A binder for this site on an HMA domain-containing protein from Pseudomonadota has to satisfy two kinds of chemistry side by side. A helix presents arginines and glutamates around an exposed leucine, while the neighboring strand offers an open backbone edge lined with small or polar side chains. The binder here was a nanobody, numbered sequentially along its chain. All structures were predicted, and each verdict on binding was computed from them rather than measured.

Target sequence: MTTSHVKVLIHVNDVLDEGTSRPLLTCLREVPGVTQVSFDPKQEHLIVVQYQPNTTSSKELLESVLKHGHQAQLIGL

Starting nanobody: QVQLVESGGGLAKPGGSLRLSCVATGTIYSIETMGWYRQAPGKDRELVAEITSSGSTKYADSVKGRFTISRDDAKNAVYLQMSDLKSEDTAVYYCNIWEEVREGGWLTLTDYWGQGTRVTVSS

Here is the predicted structure of the unmutated complex.
């Protein structure tokens, strides 16, 4: 059996910086199955999330972001 | 690489106390969040307590007033003082940290987990 980790990009409509991205990273890391979250301030709209696909899905991650009041979309990696 | 070692689990009677400890070792840049989770047989893993680098804490409702989380950043350690134990507290308890790395402009948070320590509360 191969790796249990997958990455996805979430595009957030608002411009993010280090301070405004942190609540979003916190929200995402609380989802069971998320193992890494990343933000590059040079890519002001993008959150990179690594997760275990047998525990959660990219759709559930997107739904978590939307439920916290952000407009966002999945982008393929 | 980061390794977490839990200790302090075991048998307790209702109303008793235990103190769990977890030490993170290896190459560690910064630890933003440290915490304890538990999993009882047949149940999903749940948060018990967490503490941030600023000292902010969060507790599950079922343990508020009975459990206290603390951290020692000099030792990269997190502790869970458990008091007034109940049979419902029986579970495997897992240490968790989120390492924060700022490098090349990136902010990256990565989780690490211990292997777990068993707590059994029975009369």
């Amino acid at each position: 059996m191969t790796t249990s980790h997958v990455k996805v990009l979430i595009h957030v409509n608002d411009v993010l910086d280090e301070g405004t991205s942190r609540p979003l990273l916190t929200c995402l890391r609380e989802v069971p199955g998320v193992t890494q979250v990343s933000f590059d301030p040079k890519q002001e709209h993008l959150i990179v999330v690594q997760y275990q696909p047998n525990t959660t899905s990219s759709k559930e991650l997107l739904e978590s972001v939307l439920k916290h009041g952000h407009q966002a979309q999945l982008i393929g990696l | 690489q980061v390794q977490l070692v839990e200790s302090g689990g075991g048998l307790a009677k209702p109303g008793g106390s235990l103190r769990l400890s977890c030490v993170a070792t290896g190459t560690i840049y910064s630890i933003e969040t440290m915490g304890w989770y538990r999993q009882a047989p047949g149940k999903d893993r749940e948060l018990v307590a967490e503490i941030t680098s600023s000292g902010s804490t969060k507790y599950a409702d079922s343990v508020k007033g009975r459990f206290t989380i603390s951290r020692d950043d000099a030792k990269n350690a997190v502790y869970l003082q458990m008091s007034d134990l109940k049979s419902e507290d029986t579970a495997v308890y897992y240490c968790n940290i989120w390492e924060e790395v700022r490098e090349g402009g990136w902010l990256t948070l990565t989780d690490y987990w211990g292997q777990g320590t068993r707590v059994t509360v029975s009369s």

In the starting model, CDR3 ran along the target strand, with binder Leu107, Leu109 and Asp111 making backbone hydrogen bonds to target Phe39, Val37 and Thr35, respectively. Side chains from CDR1 and CDR3 reached the charges on the target helix.

The first design carried W98D/W106H in CDR3. Trp98 had rested against target Arg29, Val34 and Thr35, while Trp106 had covered target Ser38, Phe39, Asp40 and Val48 and hydrogen-bonded to that aspartate. The predicted effect was neutral, and the starting nanobody was kept. Asp98 still touched target Arg29, and His106 target Phe39 and Asp40. Binder Thr108 lost its hydrogen bond to target Ser38, but Leu107 and Leu109 gained contact with the target's helical arginines, which may have offset the losses.

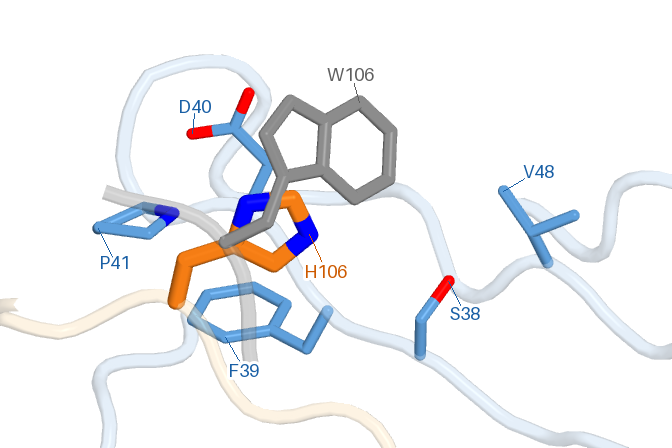
W106H is shown with the old side chain in gray, the new one in orange, and target Ser38, Phe39, Asp40, Pro41 and Val48 in blue. These views use one predicted model apiece and draw its polar contacts as dashes; the text follows the consensus of the predictions, so the two can differ.

W98R/L107D replaced the same Trp98 along with Leu107, whose side chain had lain on target Leu25. The pair was computed to be unfavorable. No reliable pose emerged, but an arginine near target Arg29 and a carboxylate against a leucine are both plausible mismatches.

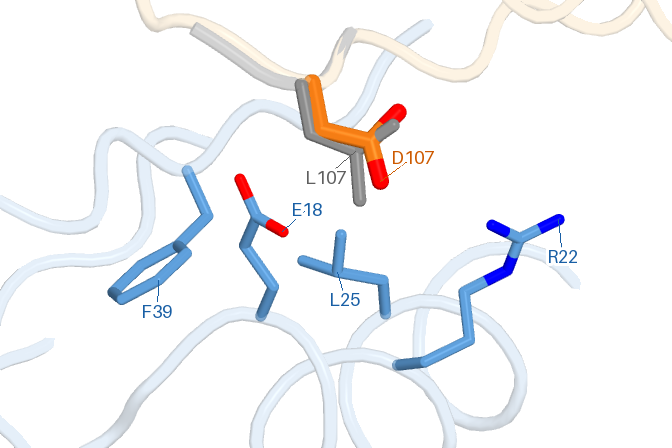
L107D is shown beside target Glu18, Arg22, Leu25 and Phe39.

Next came R102K/T108A in CDR3. Arg102 had formed a salt bridge with target Glu18 while sitting near the like charge of target Arg22, and Thr108 had touched target Gln36 and hydrogen-bonded to target Ser38. The change was predicted to be advantageous, and this became the best design so far. Lys102 had the same charged neighbors and now also packed against target Glu18, while Ala108 simply rested on target Ser38. Binder Leu107 and Leu109 gained target Arg22 and Arg29, respectively, although Trp106 lost its hydrogen bond and its contact with target Val48. The loop may have settled toward the helix, but the neutral first design had shown similar gains, so the contacts do not fully explain the result.

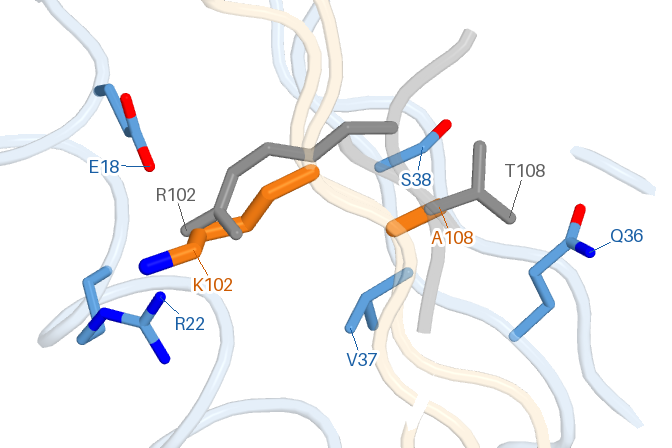
R102K/T108A is shown with target Glu18, Arg22, Gln36, Val37 and Ser38.

On that background, T33Y/K102R changed CDR1 Thr33, which had hydrogen-bonded to target Arg29, and restored arginine opposite target Glu18. The predicted effect was strongly positive, making this the best design so far, with T33Y/T108A as its net change from the start. Tyr33 lay against target Arg29, which gained a salt bridge to binder Glu50 in CDR2. Arg102 kept the packing and salt bridge with target Glu18 and was no longer close to target Arg22. An aromatic ring may hold the target arginine where Glu50 can reach it, although the two mutations were not tested separately.

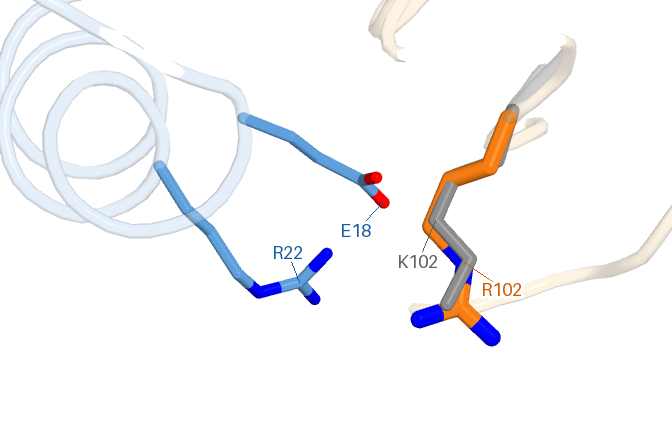
K102R is shown with target Glu18 and Arg22.

Y33L/L109M then replaced that tyrosine and Leu109, which had nestled among target Leu25, Arg29 and Val37. This was predicted to destabilize the complex. Met109 kept the leucine's contacts and added target Arg22, but Leu33 found no consistent partner and binder Glu50 lost its salt bridge. Losing the ring beside target Arg29 seems the likelier cause.

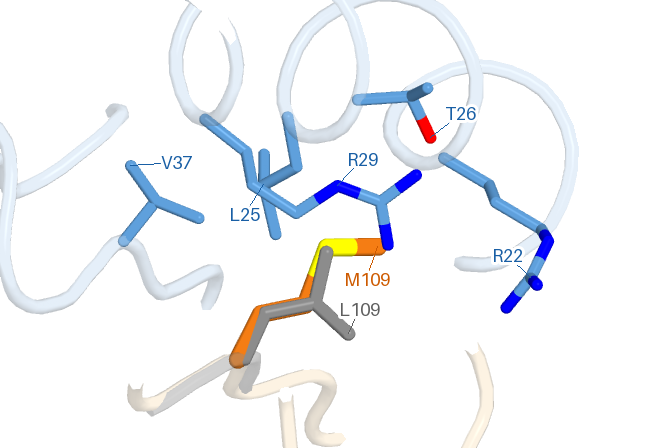
L109M is shown among target Arg22, Leu25, Thr26, Arg29 and Val37.

In E100Q/G104L, the outgoing Glu100 had formed a salt bridge with target Arg22, and Gly104 had only grazed target Pro41. The result was computed to be highly unfavorable, and the nanobody could not be placed with confidence. Glutamine removes the complementary charge and leucine restricts a flexible stretch of CDR3, so either could have been responsible.

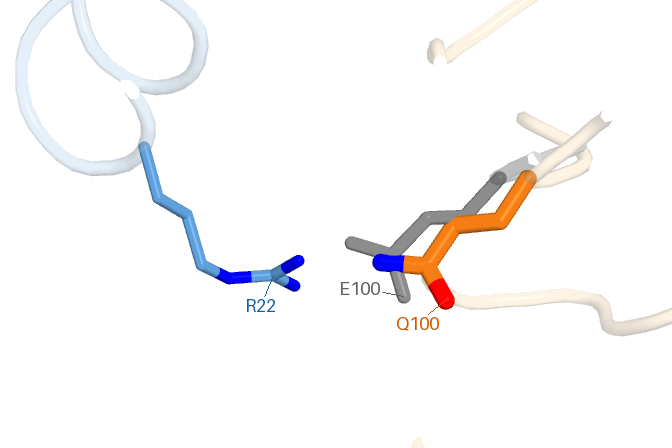
E100Q is laid onto the earlier design's pose beside target Arg22.

W98E/A108I exchanged the tryptophan lying over target Arg29, Val34 and Thr35 and the alanine on target Ser38. Together they were predicted to be severely damaging. There was no dependable pose to inspect. Since aspartate at position 98 had been tolerated in another background, crowding of the paired strands by isoleucine is a reasonable suspicion, though glutamate is not cleared.

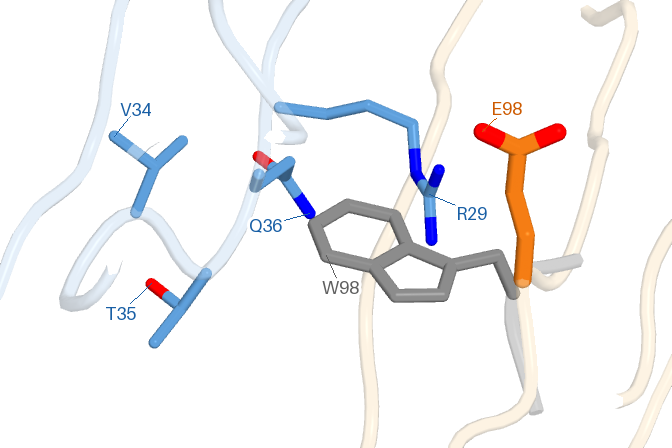
W98E is shown with target Arg29, Val34, Thr35 and Gln36.

E50W/W106K altered Glu50, the salt-bridge partner of target Arg29, and Trp106, which by now lay across target Phe39, Asp40 and Pro41. The predicted effect was strongly negative, with the binding geometry left uncertain. The design probably suffered from trading a charge pair for bulk, from replacing a flat ring with a flexible cation, or from both.

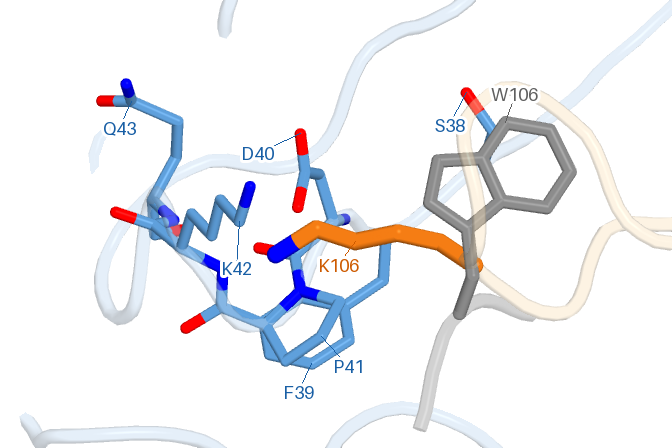
W106K is laid onto the earlier design's pose along target Ser38 through Gln43.

L107V/L109W changed both strand-pairing leucines. Leu107 had contacted target Glu18, Arg22 and Leu25, and Leu109 target Leu25, Arg29 and Val37. This design was predicted to destabilize the complex greatly. Both positions kept their backbone hydrogen bonds, and Trp109 even added target Thr26, but Val107 lost the helix and binder Trp106 lost target Pro41. Valine was probably too short to span the gap, and the large indole may also have wedged the loop outward.

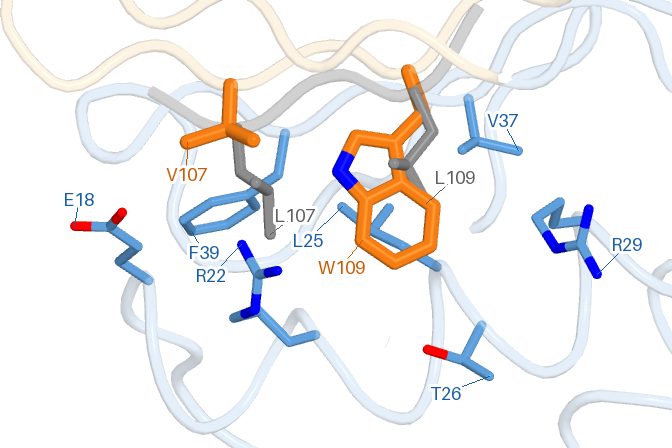
L107V/L109W is shown with target Glu18, Arg22, Leu25, Thr26, Arg29, Val37 and Phe39.

Y33E/G105W took the tyrosine off target Arg29 and replaced Gly105, which had brushed target Glu18, Phe39 and Pro41. It was computed to be very unfavorable and gave no trustworthy pose. Glutamate might complement the arginine's charge but cannot offer a ring face, and tryptophan may not fit where glycine passed the target.

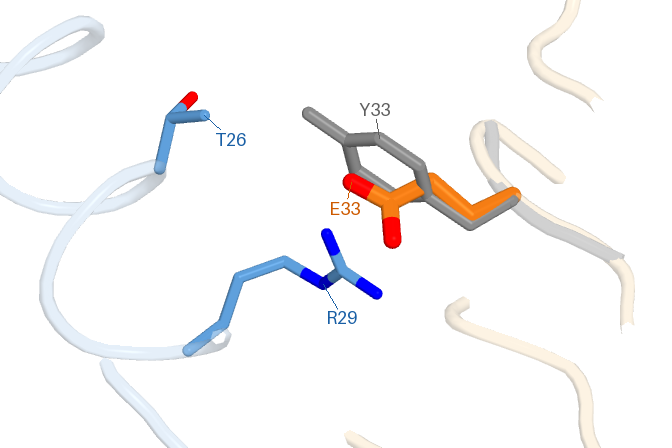
Y33E is laid onto the earlier design's pose near target Thr26 and Arg29.

With E100F/A108P, the residues replaced were the glutamate paired with target Arg22 and the alanine against target Ser38. A large negative effect was predicted, and the interface could not be modelled reliably. Phenylalanine cannot form the salt bridge, and proline would be expected to distort the backbone between the two strand-pairing leucines.

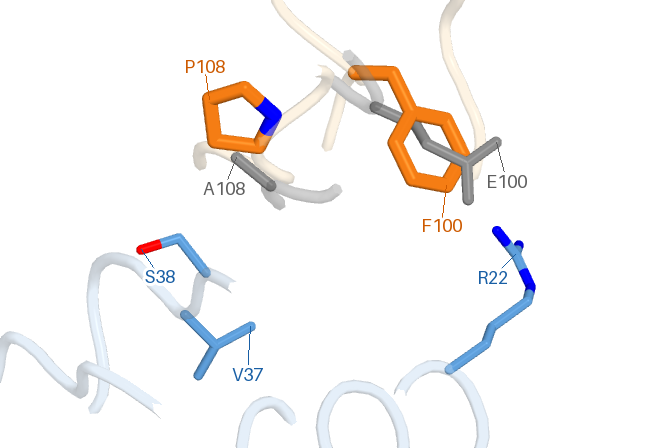
E100F/A108P is laid onto the earlier design's pose with target Arg22, Val37 and Ser38.

W98E/L107I again removed the indole from target Arg29, Val34 and Thr35, this time with an isomer of the leucine facing target Glu18, Arg22 and Leu25. The combination was predicted to be highly damaging, and no convincing pose was found. Glu98 was now common to two poor designs, but isoleucine branches near the backbone, as valine does, and may itself fit the helix badly.

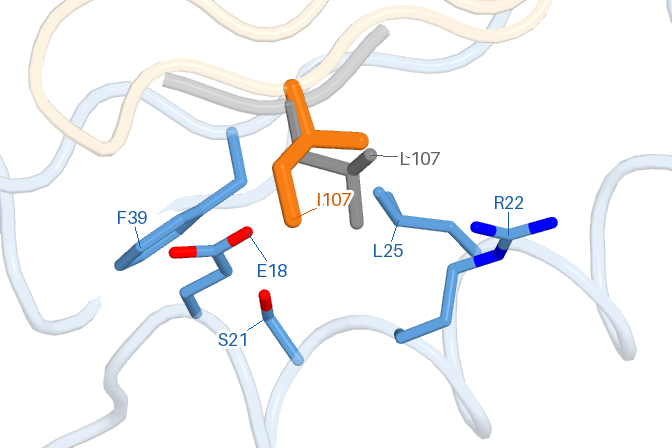
L107I is shown with target Glu18, Ser21, Arg22, Leu25 and Phe39.

E32D/G104V involved two peripheral residues, with CDR1 Glu32 only just reaching target Arg22 and Gly104 skimming target Pro41. The computed outcome was strongly unfavorable. Asp32 formed salt bridges with target Arg22 and Arg29, but binder Glu50 lost its own, and Val104 remained marginal. The aspartate may have drawn target Arg29 out of a better arrangement, or valine may have strained the loop. New salt bridges were evidently no guarantee of a predicted gain.

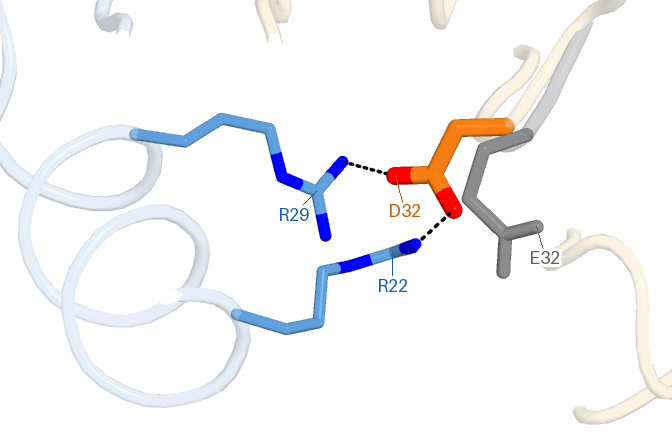
E32D is shown with target Arg22 and Arg29.

Y33A/A108T trimmed the ring lying on target Arg29 and returned the alanine on target Ser38 to threonine. The predicted effect was negative. Ala33 hardly reached target Arg29, which gained a salt bridge to binder Glu32, and binder Glu50 came near the like charge of target Glu30. Thr108 regained target Gln36, while Trp106 exchanged target Pro41 for Val48. This fits a role for tyrosine in organizing the nearby charges, though threonine may have shared the cost.

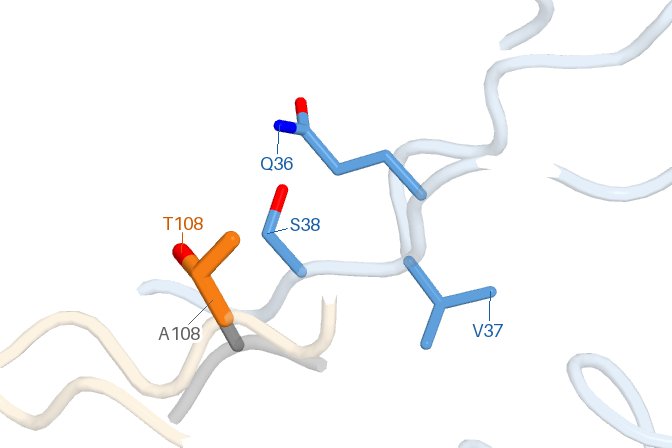
A108T is shown with target Gln36, Val37 and Ser38.

G105D/W106H changed adjacent residues, the glycine lightly touching target Glu18, Phe39 and Pro41 and the tryptophan covering target Phe39, Asp40 and Pro41. It was predicted to destabilize the complex severely, leaving no well-defined pose. Histidine had been tolerated in the first design, so suspicion leans toward Asp105, which would limit backbone freedom and bring a negative charge near target Glu18.

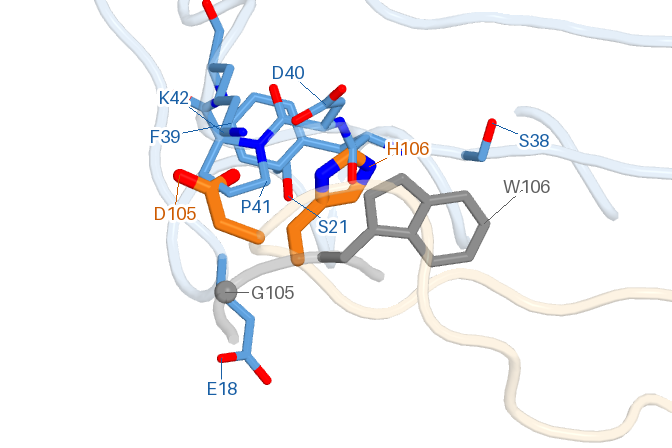
G105D/W106H is laid onto the earlier design's pose with target Glu18, Ser21 and Ser38 through Lys42.

In L107T/T110F, the outgoing leucine had leaned on target Glu18, Arg22 and Leu25, and Thr110 had hydrogen-bonded to target Gln36. The mutations were computed to be unfavorable. Thr107 kept its backbone hydrogen bond but packed only against target Leu25, and Phe110 touched target Gln36 without a hydrogen bond. Binder Tyr33 gained a hydrogen bond to target Thr26, and Trp106 lost target Pro41. Reduced coverage of the helix and the lost polar contact could both have contributed.

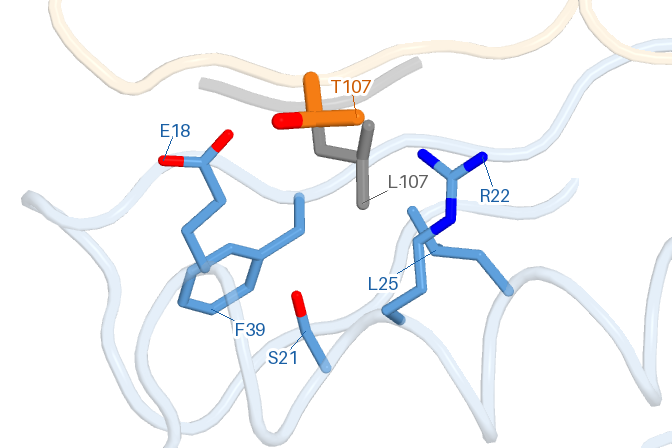
L107T is shown with target Glu18, Ser21, Arg22, Leu25 and Phe39.

The best design overall was therefore the fourth, which differed from the start only by T33Y/T108A. It was computed to be far more favorable than the starting nanobody, and its confidently modelled interface also included a salt bridge from binder Lys58 to target Glu30.

Final nanobody: QVQLVESGGGLAKPGGSLRLSCVATGTIYSIEYMGWYRQAPGKDRELVAEITSSGSTKYADSVKGRFTISRDDAKNAVYLQMSDLKSEDTAVYYCNIWEEVREGGWLALTDYWGQGTRVTVSS

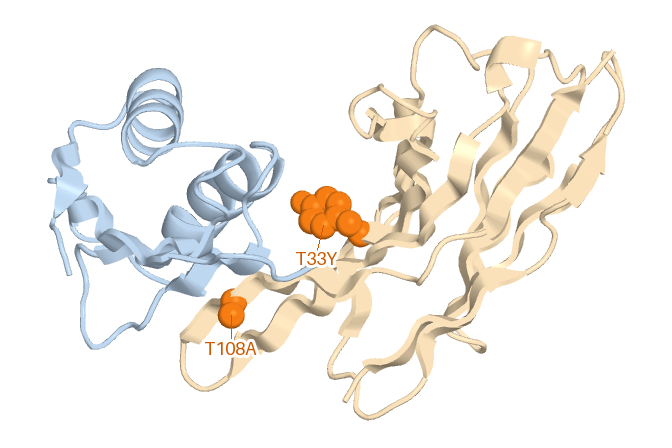
The whole final complex is shown with the target in pale blue, the binder in pale orange and the T33Y/T108A side chains as orange spheres.

For this target, the predictions favor a CDR3 that pairs its backbone with target Thr35, Val37 and Phe39 while presenting leucines at binder positions 107 and 109 to the helix. Around them they favor a small alanine at 108, a hydrogen-bonding threonine at 110 and glycines at 104 and 105. Tryptophans at 98 and 106 cover the ends of the target strand, although their joint replacement was tolerated once. On the helix, the preferred arrangement sets binder Tyr33 and Glu50 against target Arg29, with binder Glu100, Arg102 and Lys58 opposite target Arg22, Glu18 and Glu30, respectively.

The predictions argue against losing the ring at 33, placing short, polar or beta-branched residues at 107, enlarging 108, 109 or the glycines, and removing the acids at 50 and 100. Because mutations always came in pairs, these preferences are inferences, best supported at positions 33 and 107, where several different replacements pointed the same way.